# Designing a minibinder against bacterial methionine-tRNA ligase

A methionine on a loop of the target is the most distinctive residue of this site, offering a flexible, nonpolar side chain in a patch otherwise rich in charge. The target is a bacterial methionine-tRNA ligase, possibly just one domain of it, and the binder is a helical protein of 78 residues. All structures and outcomes here are computed, and none has been confirmed by experiment.

Target sequence: MINFDEFQRVNLRVVKIIEAERVEDSDKLVKLIVDLGNEKRQIVAGIGKKYEPNQLINKEIVIIANLEPREIMGLESQGMLLAAKNQNNQPVLIVPDEEVSPGEKIS

Starting binder sequence: GRRLTAEERRLMRIARRAFRIWKRSRRPGELARLGLTLEQARRVYEAFKVYADFDLSPAQYPEFDAAVDEILAILRGR

The two are predicted to dock like this:
């Protein structure tokens, strides 16, 4: 169980994917450039068996924006997207119900 | 999050090179120049494959980190 103060430290944002490409030597990893409104970031995510890069352009998704960066396959990842697993154990992106401005805070 | 030191990044680049050699041709001479036996290279290949094909959901981070740790242990001991 966490308290409200702990939850408030988690910075969830809507972002818009503006670039997407597969990571060499990986079947699953996709390198994303996302727009947070006031900045752009690189996110590396293992969604490439479910989503083709061209399906991702202009899609809005949810990220945790204040996670410590990780180095993955030699690439810096500046956050983590949120996904659930469907009944076939595939990642399904968490998206806003309707379009919002890139960078909108989620609470 | 998992941060890599400069030395660890260098070792992971060697692992990626070993992964490519193993995947393409399994050339013992090329692997030996990296300081790896065939068995070490096989273990590096298997661990690197887990690392490279991970979907990075939160439930899978322990497996990702374990794969990196195994690769580093093999390369440090070569």
């Amino acid at each position: 169980m966490i308290n409200f103060d702990e939850f408030q430290r988690v910075n969830l944002r809507v972002v818009k994917i503006i670039e997407a490409e597969r990571v060499e030597d990986s079947d699953k990893l996709v390198k994303l450039i996302v727009d947070l409104g006031n900045e752009k970031r690189q996110i590396v995510a293992g969604i490439g068996k479910k989503y083709e890069p061209n399906q991702l352009i202009n899609k809005e998704i949810v990220i945790i924006a204040n996670l410590e960066p990780r180095e993955i396959m030699g690439l810096e990842s500046q956050g983590m997207l949120l996904a659930a697993k469907n009944q076939n154990n595939q990642p399904v992106l968490i998206v806003p119900d309707e379009e919002v401005s890139p960078g909108e805070k989620i609470s | 999050g998992r941060r890599l030191t400069a030395e660890e990044r260098r070792l992971m680049r060697i692992a990626r090179r070993a992964f490519r050699i193993w995947k393409r041709s399994r050339r013992p001479g090329e692997l030996a120049r990296l300081g790896l036996t065939l068995e070490q290279a096989r273990r590096v290949y298997e661990a690197f494959k887990v690392y490279a094909d991970f979907d990075l959901s939160p439930a899978q981070y322990p497996e990702f980190d374990a794969a990196v740790d195994e690769i580093l242990a093999i390369l440090r001991g070569r």

That methionine is the target's M73, and the binder's helix 3 lies against it. Binder helix 1 faces the acidic target residues E24, D25 and E71, while helix 4 covers target R70, I72 and M80. Every replacement below is made in the binder, on the best design so far.

## Design 1: R20Y + A52S

Binder R20, in helix 1, forms salt bridges with target E24 and D25. Binder A52, in helix 3, rests on target M73 and hydrogen bonds through its backbone to target S26.

With R20Y + A52S introduced, predicted affinity falls sharply, and the binder cannot be placed reliably. Tyrosine lacks the charge to pair with the acidic loop, and serine brings a hydroxyl next to the methionine. Either could be costly, and the pair is dropped.

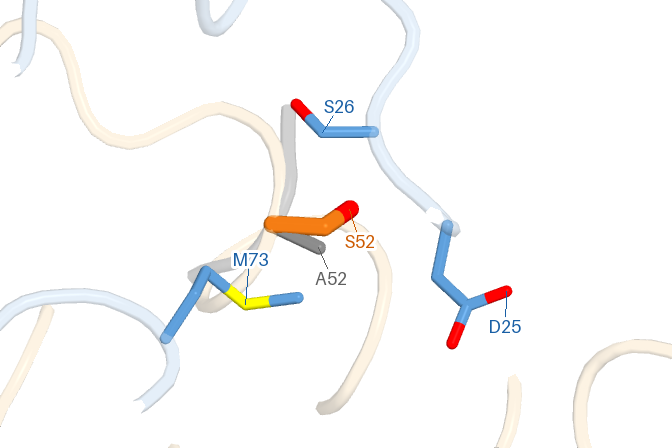
A52S beside target D25, S26 and M73, with the old side chain in gray, the new one in orange and the target's residues in blue. Here and below, any dashes link polar atoms that lie close in one sampled model; only those that persist from model to model count as bonds in the text.

## Design 2: R9Y + Q60R

Binder R9, in helix 1, lies against target E71 and forms a salt bridge with it. Binder Q60, in helix 4, has no lasting contact with the target.

The predicted verdict on R9Y + Q60R is weaker binding, and the docking becomes uncertain. Losing the charge opposite target E71 is the likelier cause, although the added arginine may also contribute. The starting design stays ahead.

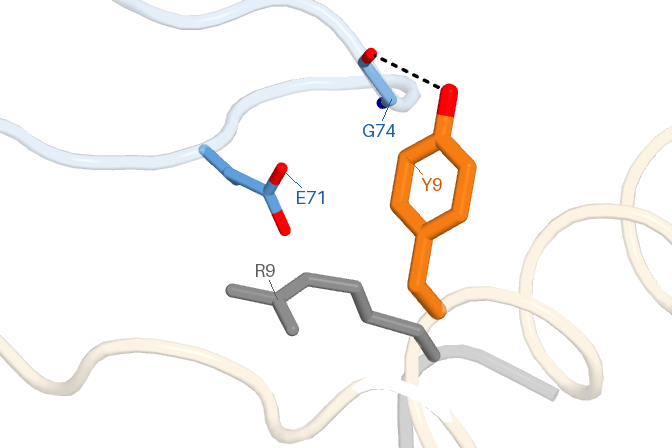
R9Y with target E71 and G74.

## Design 3: R16A + Y61F

Binder R16, in helix 1, pairs with target D25 and hydrogen bonds to the backbone of target E24 and M73. Binder Y61, in helix 4, lies over target R70 and M80.

R16A + Y61F pushes computed binding downward and leaves no trustworthy pose. Phenylalanine keeps the ring at position 61, whereas alanine removes a side chain that links two target loops, so R16A is the stronger suspect. Neither is kept.

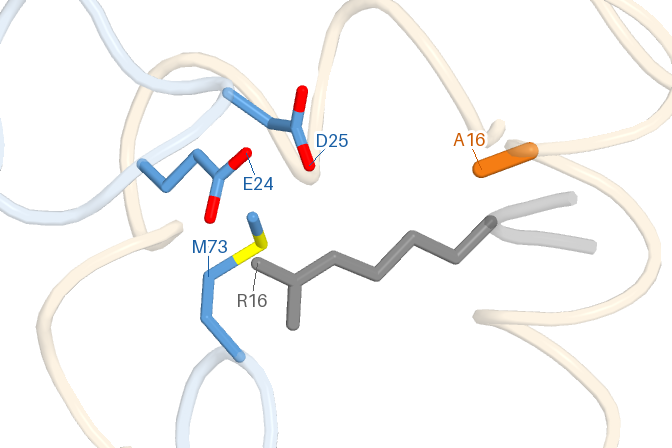
R16A with target E24, D25 and M73, the variant overlaid on the earlier design's pose.

## Design 4: D55E + Y61W

Binder D55, in the loop after helix 3, sits against target G46 and forms a salt bridge with target K85. Binder Y61 covers target R70 and M80.

D55E + Y61W yields a binder predicted to grip far less firmly than the best design so far, with no dependable placement. Both replacements keep the general chemistry but add size, so crowding is a possible explanation. The pair is discarded.

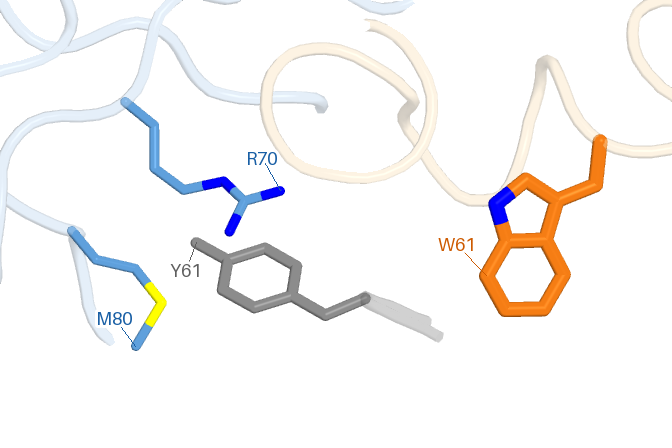
Y61W with target R70 and M80, the variant overlaid on the earlier design's pose.

## Design 5: L56M + D65K

Binder L56, in the same loop, nestles against target V44 and A45. Binder D65, in helix 4, forms a salt bridge with target R70.

In the L56M + D65K variant, the modelled hold on the target is much weaker and the pose is unresolved. Lysine puts a positive charge opposite the target's arginine, probably turning attraction into repulsion. The methionine's share is unknown, and the starting design remains the best.

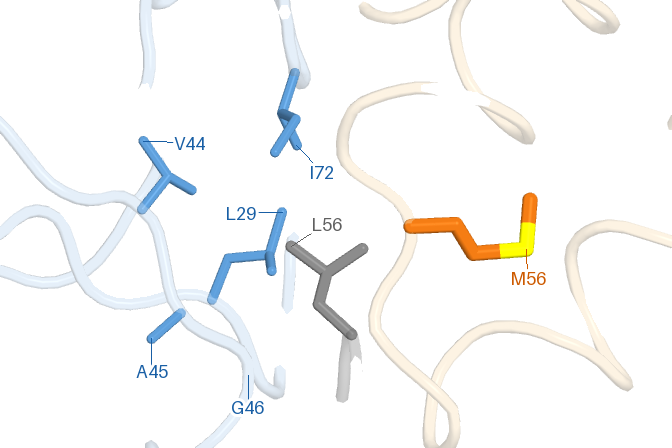
L56M among target L29, V44, A45, G46 and I72, the variant overlaid on the earlier design's pose.

## Design 6: L56G + F64Y

Binder L56 contacts target V44 and A45, and binder F64, in helix 4, lies against target R70 and I72.

With L56G + F64Y introduced, predicted affinity rises. Binder G56 only grazes target M80, but the new Y64 hydrogen bonds to the backbone of target M73, and binder F54 now settles on target I72. Tyrosine's hydroxyl allows a bond that phenylalanine cannot make, and glycine may free the loop to reposition F54. Their effects cannot be separated, and both carry forward in the new best design.

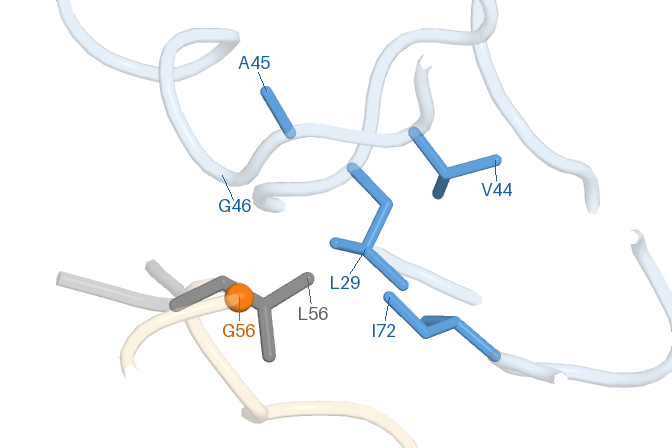
L56G among target L29, V44, A45, G46 and I72.

## Design 7: R16L + F48T

Binder R16 still engages target D25 and the backbone of target E24 and M73. Binder F48, in helix 3, covers the side chain of target M73.

For R16L + F48T, the computed verdict is that binding worsens. Binder L16 reaches target M73 but makes none of arginine's polar bonds, and T48 has no persistent contact. The leucine apparently cannot make up for losing both those bonds and an aromatic ring against the methionine. Design 6 stays ahead.

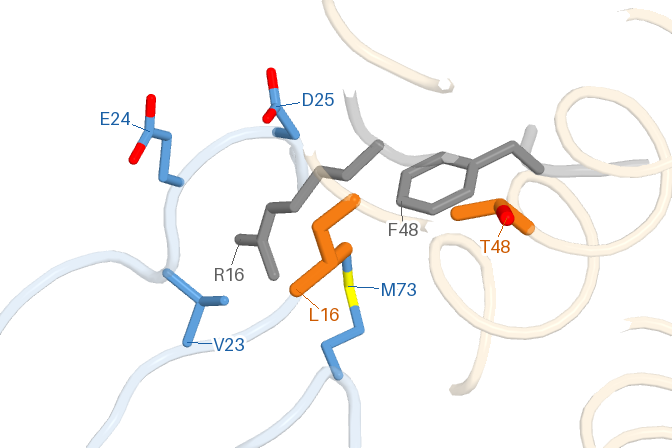
R16L + F48T with target V23, E24, D25 and M73.

## Design 8: L4Q + Y51H

Binder L4, in the N-terminal loop, just brushes target E71. Binder Y51, in helix 3, rests on target M73.

L4Q + Y51H moves predicted binding downward. Both new residues keep the contacts of the old ones, so the contacts do not explain the loss. Histidine may be too polar a neighbor for the methionine, or glutamine may unsettle the binder's N-terminus. Neither is retained.

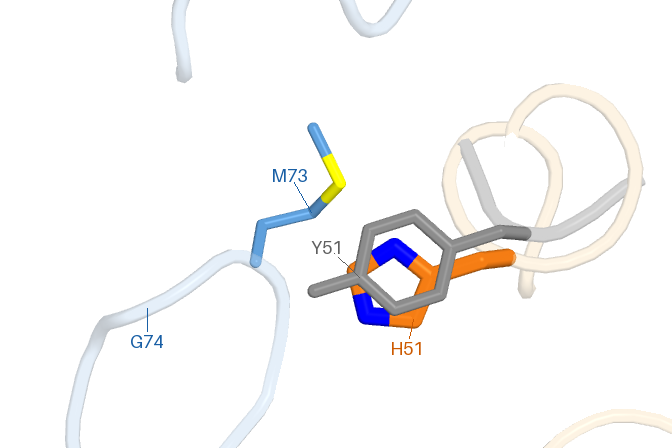
Y51H with target M73 and G74.

## Design 9: Y51L + D65E

Binder Y51 lies on target M73, and binder D65 pairs with target R70.

Y51L + D65E gives a binder expected to grip about as firmly as the best design so far. Binder E65 preserves the salt bridge, while L51 only skims target L29 and M73. Binder Y64 gains packing on target I72, but binder A52 and D53 lose theirs on target M73 and K28, respectively.

These shifts may roughly cancel. Set beside D65K, the result suggests that charge matters more than length at position 65. Design 6 remains the base.

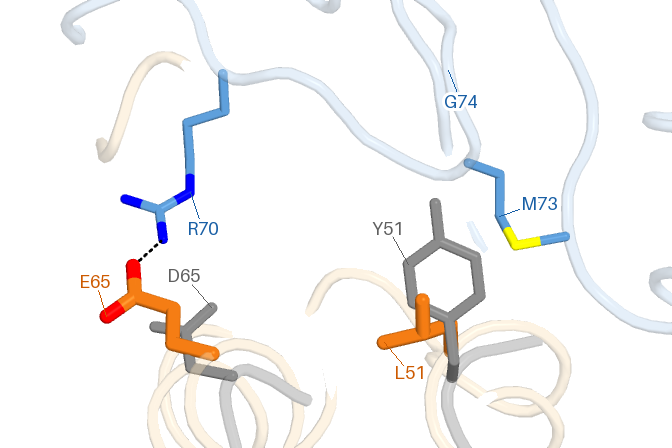
Y51L + D65E with target R70, M73 and G74.

## Design 10: R16L + R20A

Binder R16 and R20, a turn apart in helix 1, both pair with target D25, and R20 also pairs with target E24.

In the R16L + R20A variant, the predicted hold is far weaker, and no reliable pose emerges. Both positive partners of the acidic loop are gone. Design 7 also contains R16L yet keeps a pose, which suggests that R20 helps hold this side in place. The pair is dropped.

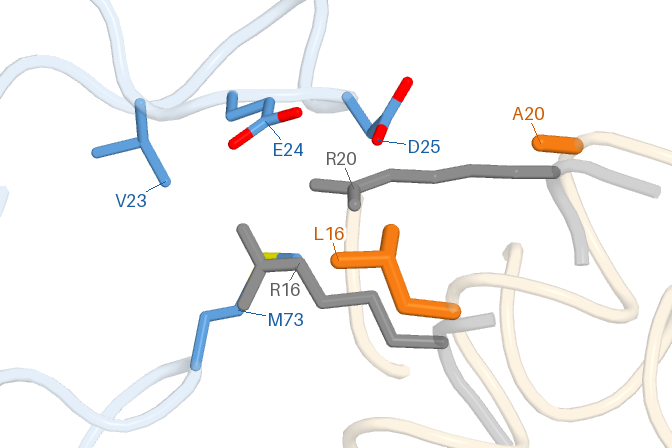
R16L + R20A with target V23, E24, D25 and M73.

## Design 11: R3M + Q60N

Neither binder R3, in the N-terminal loop, nor binder Q60, in helix 4, keeps up a contact with the target.

With R3M + Q60N introduced, computed affinity rises. Binder M3 lies along target R70 and E71, and binder R2 gains a backbone-to-backbone hydrogen bond with target E71. Binder N60 stays clear of the target, and binder R20 loses its packing on target D25.

An uncharged methionine can plausibly approach target R70 more easily than arginine, drawing the N-terminus onto that strand. The contacts point to R3M, though it is not tested alone. Both replacements join the best design so far.

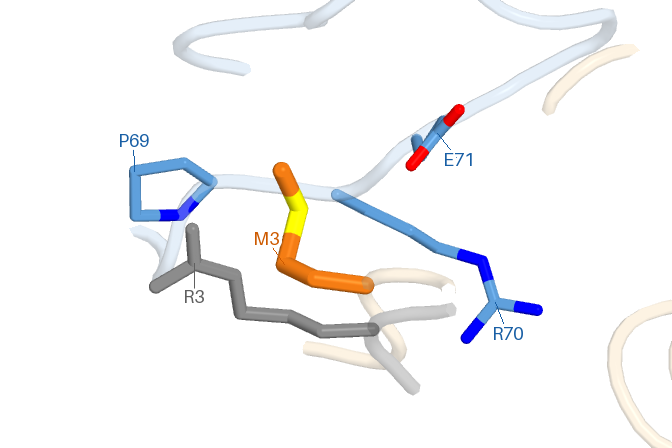
R3M with target P69, R70 and E71.

## Design 12: A52Q + Y61W

Binder A52 touches target M73 and bonds through its backbone to target S26. Binder Y61 rests on target R70.

The modelled verdict on A52Q + Y61W is poorer binding. Binder Q52 contacts target D25 and M73 and hydrogen bonds to the D25 backbone, but the bond to target S26 is gone. Binder W61 stays on target R70, and binder M3 extends to target P69 and E76. The added contacts do not account for a loss, although tryptophan, also present in Design 4, may be too bulky. Design 11 stays ahead.

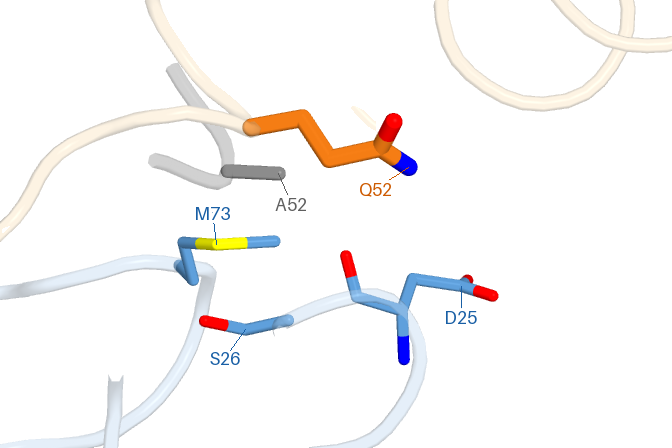
A52Q with target D25, S26 and M73.

## Design 13: A52M + Y61F

These replacements again involve binder A52, beside target S26 and M73, and binder Y61, on target R70.

A52M + Y61F leaves predicted binding about where it is. Binder M52 lies against target D25 and M73, F61 stays on target R70, and M3 reaches target E76. Hydrogen bonds disappear between binder position 52 and target S26, binder R16 and target E24, and binder D55 and target G46.

Extra packing may offset the lost bonds. The hydroxyl of Y61 looks dispensable, which strengthens the suspicion of R16A in Design 3. Neither replacement is adopted.

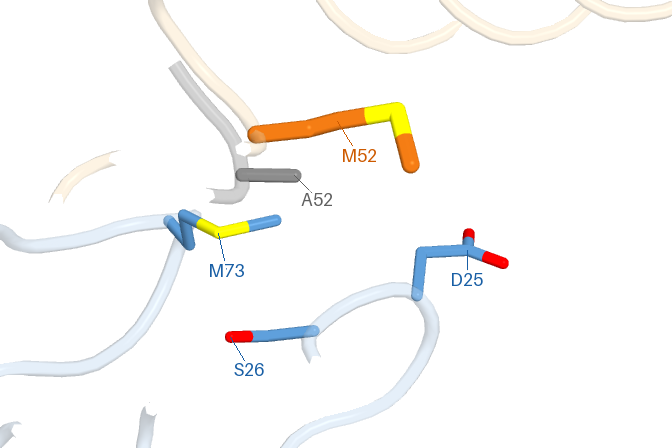
A52M with target D25, S26 and M73.

## Design 14: R9Q + A52R

Binder R9 forms its salt bridge with target E71, and binder A52 adjoins target S26 and M73.

R9Q + A52R yields a binder predicted to grip less firmly than the best design so far. Binder Q9 reaches target E71 with a neutral hydrogen bond. Binder R52 lies against target D25 and M73 without forming a salt bridge, and the bond to target S26 is lost. Binder Y51 gains a bond to the backbone of target G74, but binder D53 loses its salt bridge with target K28. Weaker charge pairing is a plausible cause, and Design 11 remains the base.

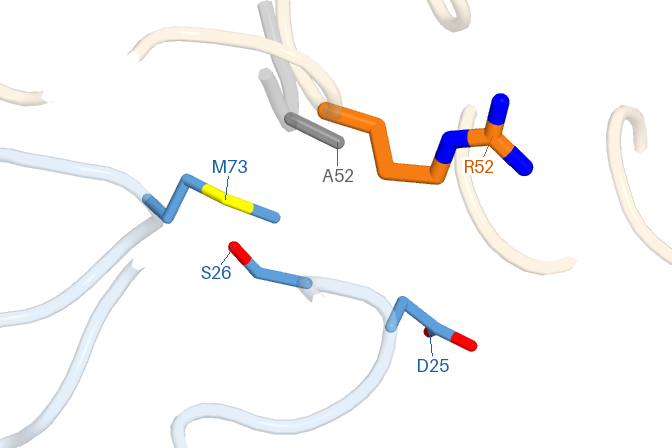
A52R with target D25, S26 and M73.

## Design 15: E63K + V68L

Binder E63 and V68 both sit in helix 4, and neither has a regular contact with the target.

In the E63K + V68L variant, the computed hold is stronger. The new side chains also stay off the target, and the only gain is binder M3 reaching target E76. That contact also appears in Designs 12 and 13, so it hardly explains the result. Leucine favors helices more than valine does and might steady helix 4. Both replacements are kept.

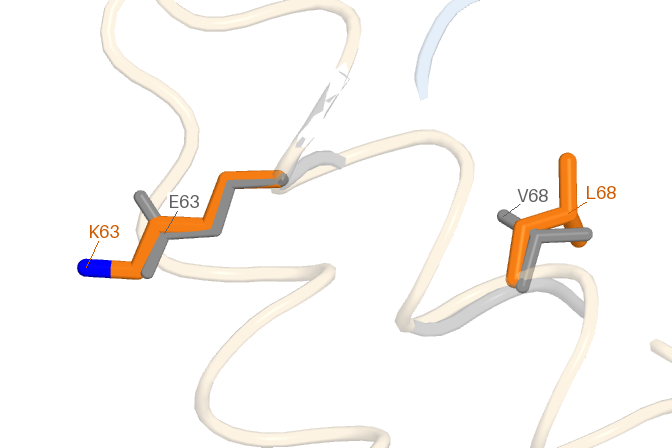
E63K + V68L, with no target residue near enough to be drawn.

## Design 16: F19K + F54L

Binder F19, in helix 1, lies against target D25. Binder F54, in the loop after helix 3, rests on target I72.

With F19K + F54L introduced, predicted affinity drops steeply. Binder K19 forms a salt bridge with target D25, but L54 leaves target I72 and only grazes target L29. Binder Y64 shifts onto target I72 and gives up its bond to the M73 backbone, where binder Y51 now bonds. Binder R16 loses its bond to target E24, and binder D53 its salt bridge with target K28.

One or both rings probably help seat the surrounding interface, a role the new salt bridge does not fill. The pair is discarded.

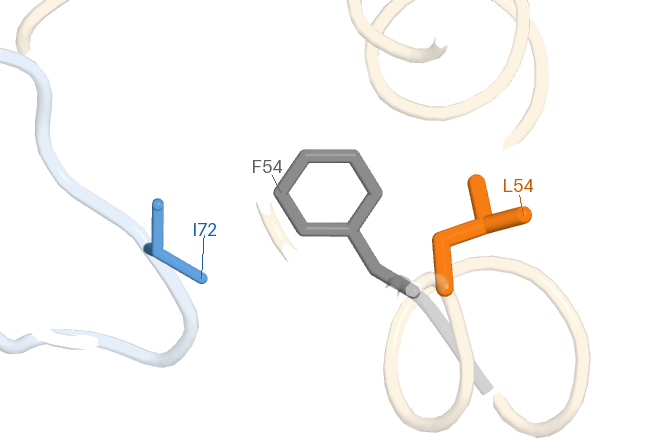
F54L with target I72.

## The best design

Design 15 is the best overall, carrying R3M + L56G + Q60N + E63K + F64Y + V68L. It is predicted to bind far better than the starting design, and its interface is modelled with confidence.

Final binder sequence: GRMLTAEERRLMRIARRAFRIWKRSRRPGELARLGLTLEQARRVYEAFKVYADFDGSPANYPKYDAALDEILAILRGR

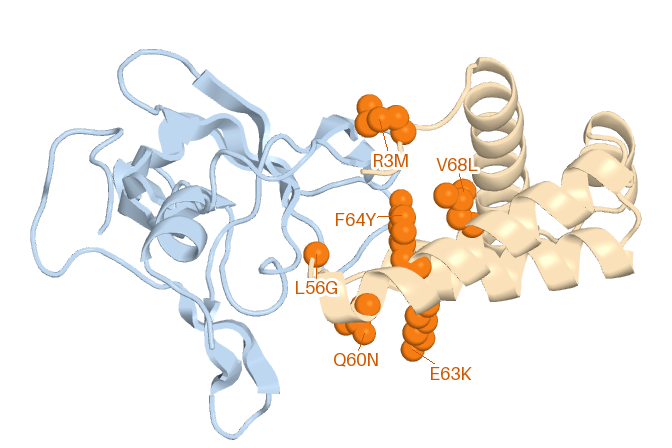
The whole final complex, with the target in pale blue, the binder in pale orange and the side chains that differ from the start as orange spheres.

## What this target wants from a binder

Since the replacements come in pairs, preferences at single positions are inferences. The predictions favor largely nonpolar cover for target M73 and I72, supplied by binder F48, Y51, A52 and F54. They also favor tyrosine at binder position 64, which bonds to the target's M73 backbone, together with glycine at 56. Leucine at 51 and methionine at 52 appear tolerated.

Around that center, the predictions favor matched charges: binder R16 and R20 for target E24 and D25, binder R9 for target E71, binder D53 for target K28, and aspartate or glutamate at binder position 65 for target R70. Tyrosine or phenylalanine at 61 suits target R70, as does an uncharged methionine at 3, while binder F19 covers target D25.

The predictions disfavor removing the helix 1 arginines that face the target, placing a positive charge at 65, or giving up the rings at 19, 48 and 54. Variants with tryptophan at 61 or polar side chains at 51 or 52 also lose predicted affinity.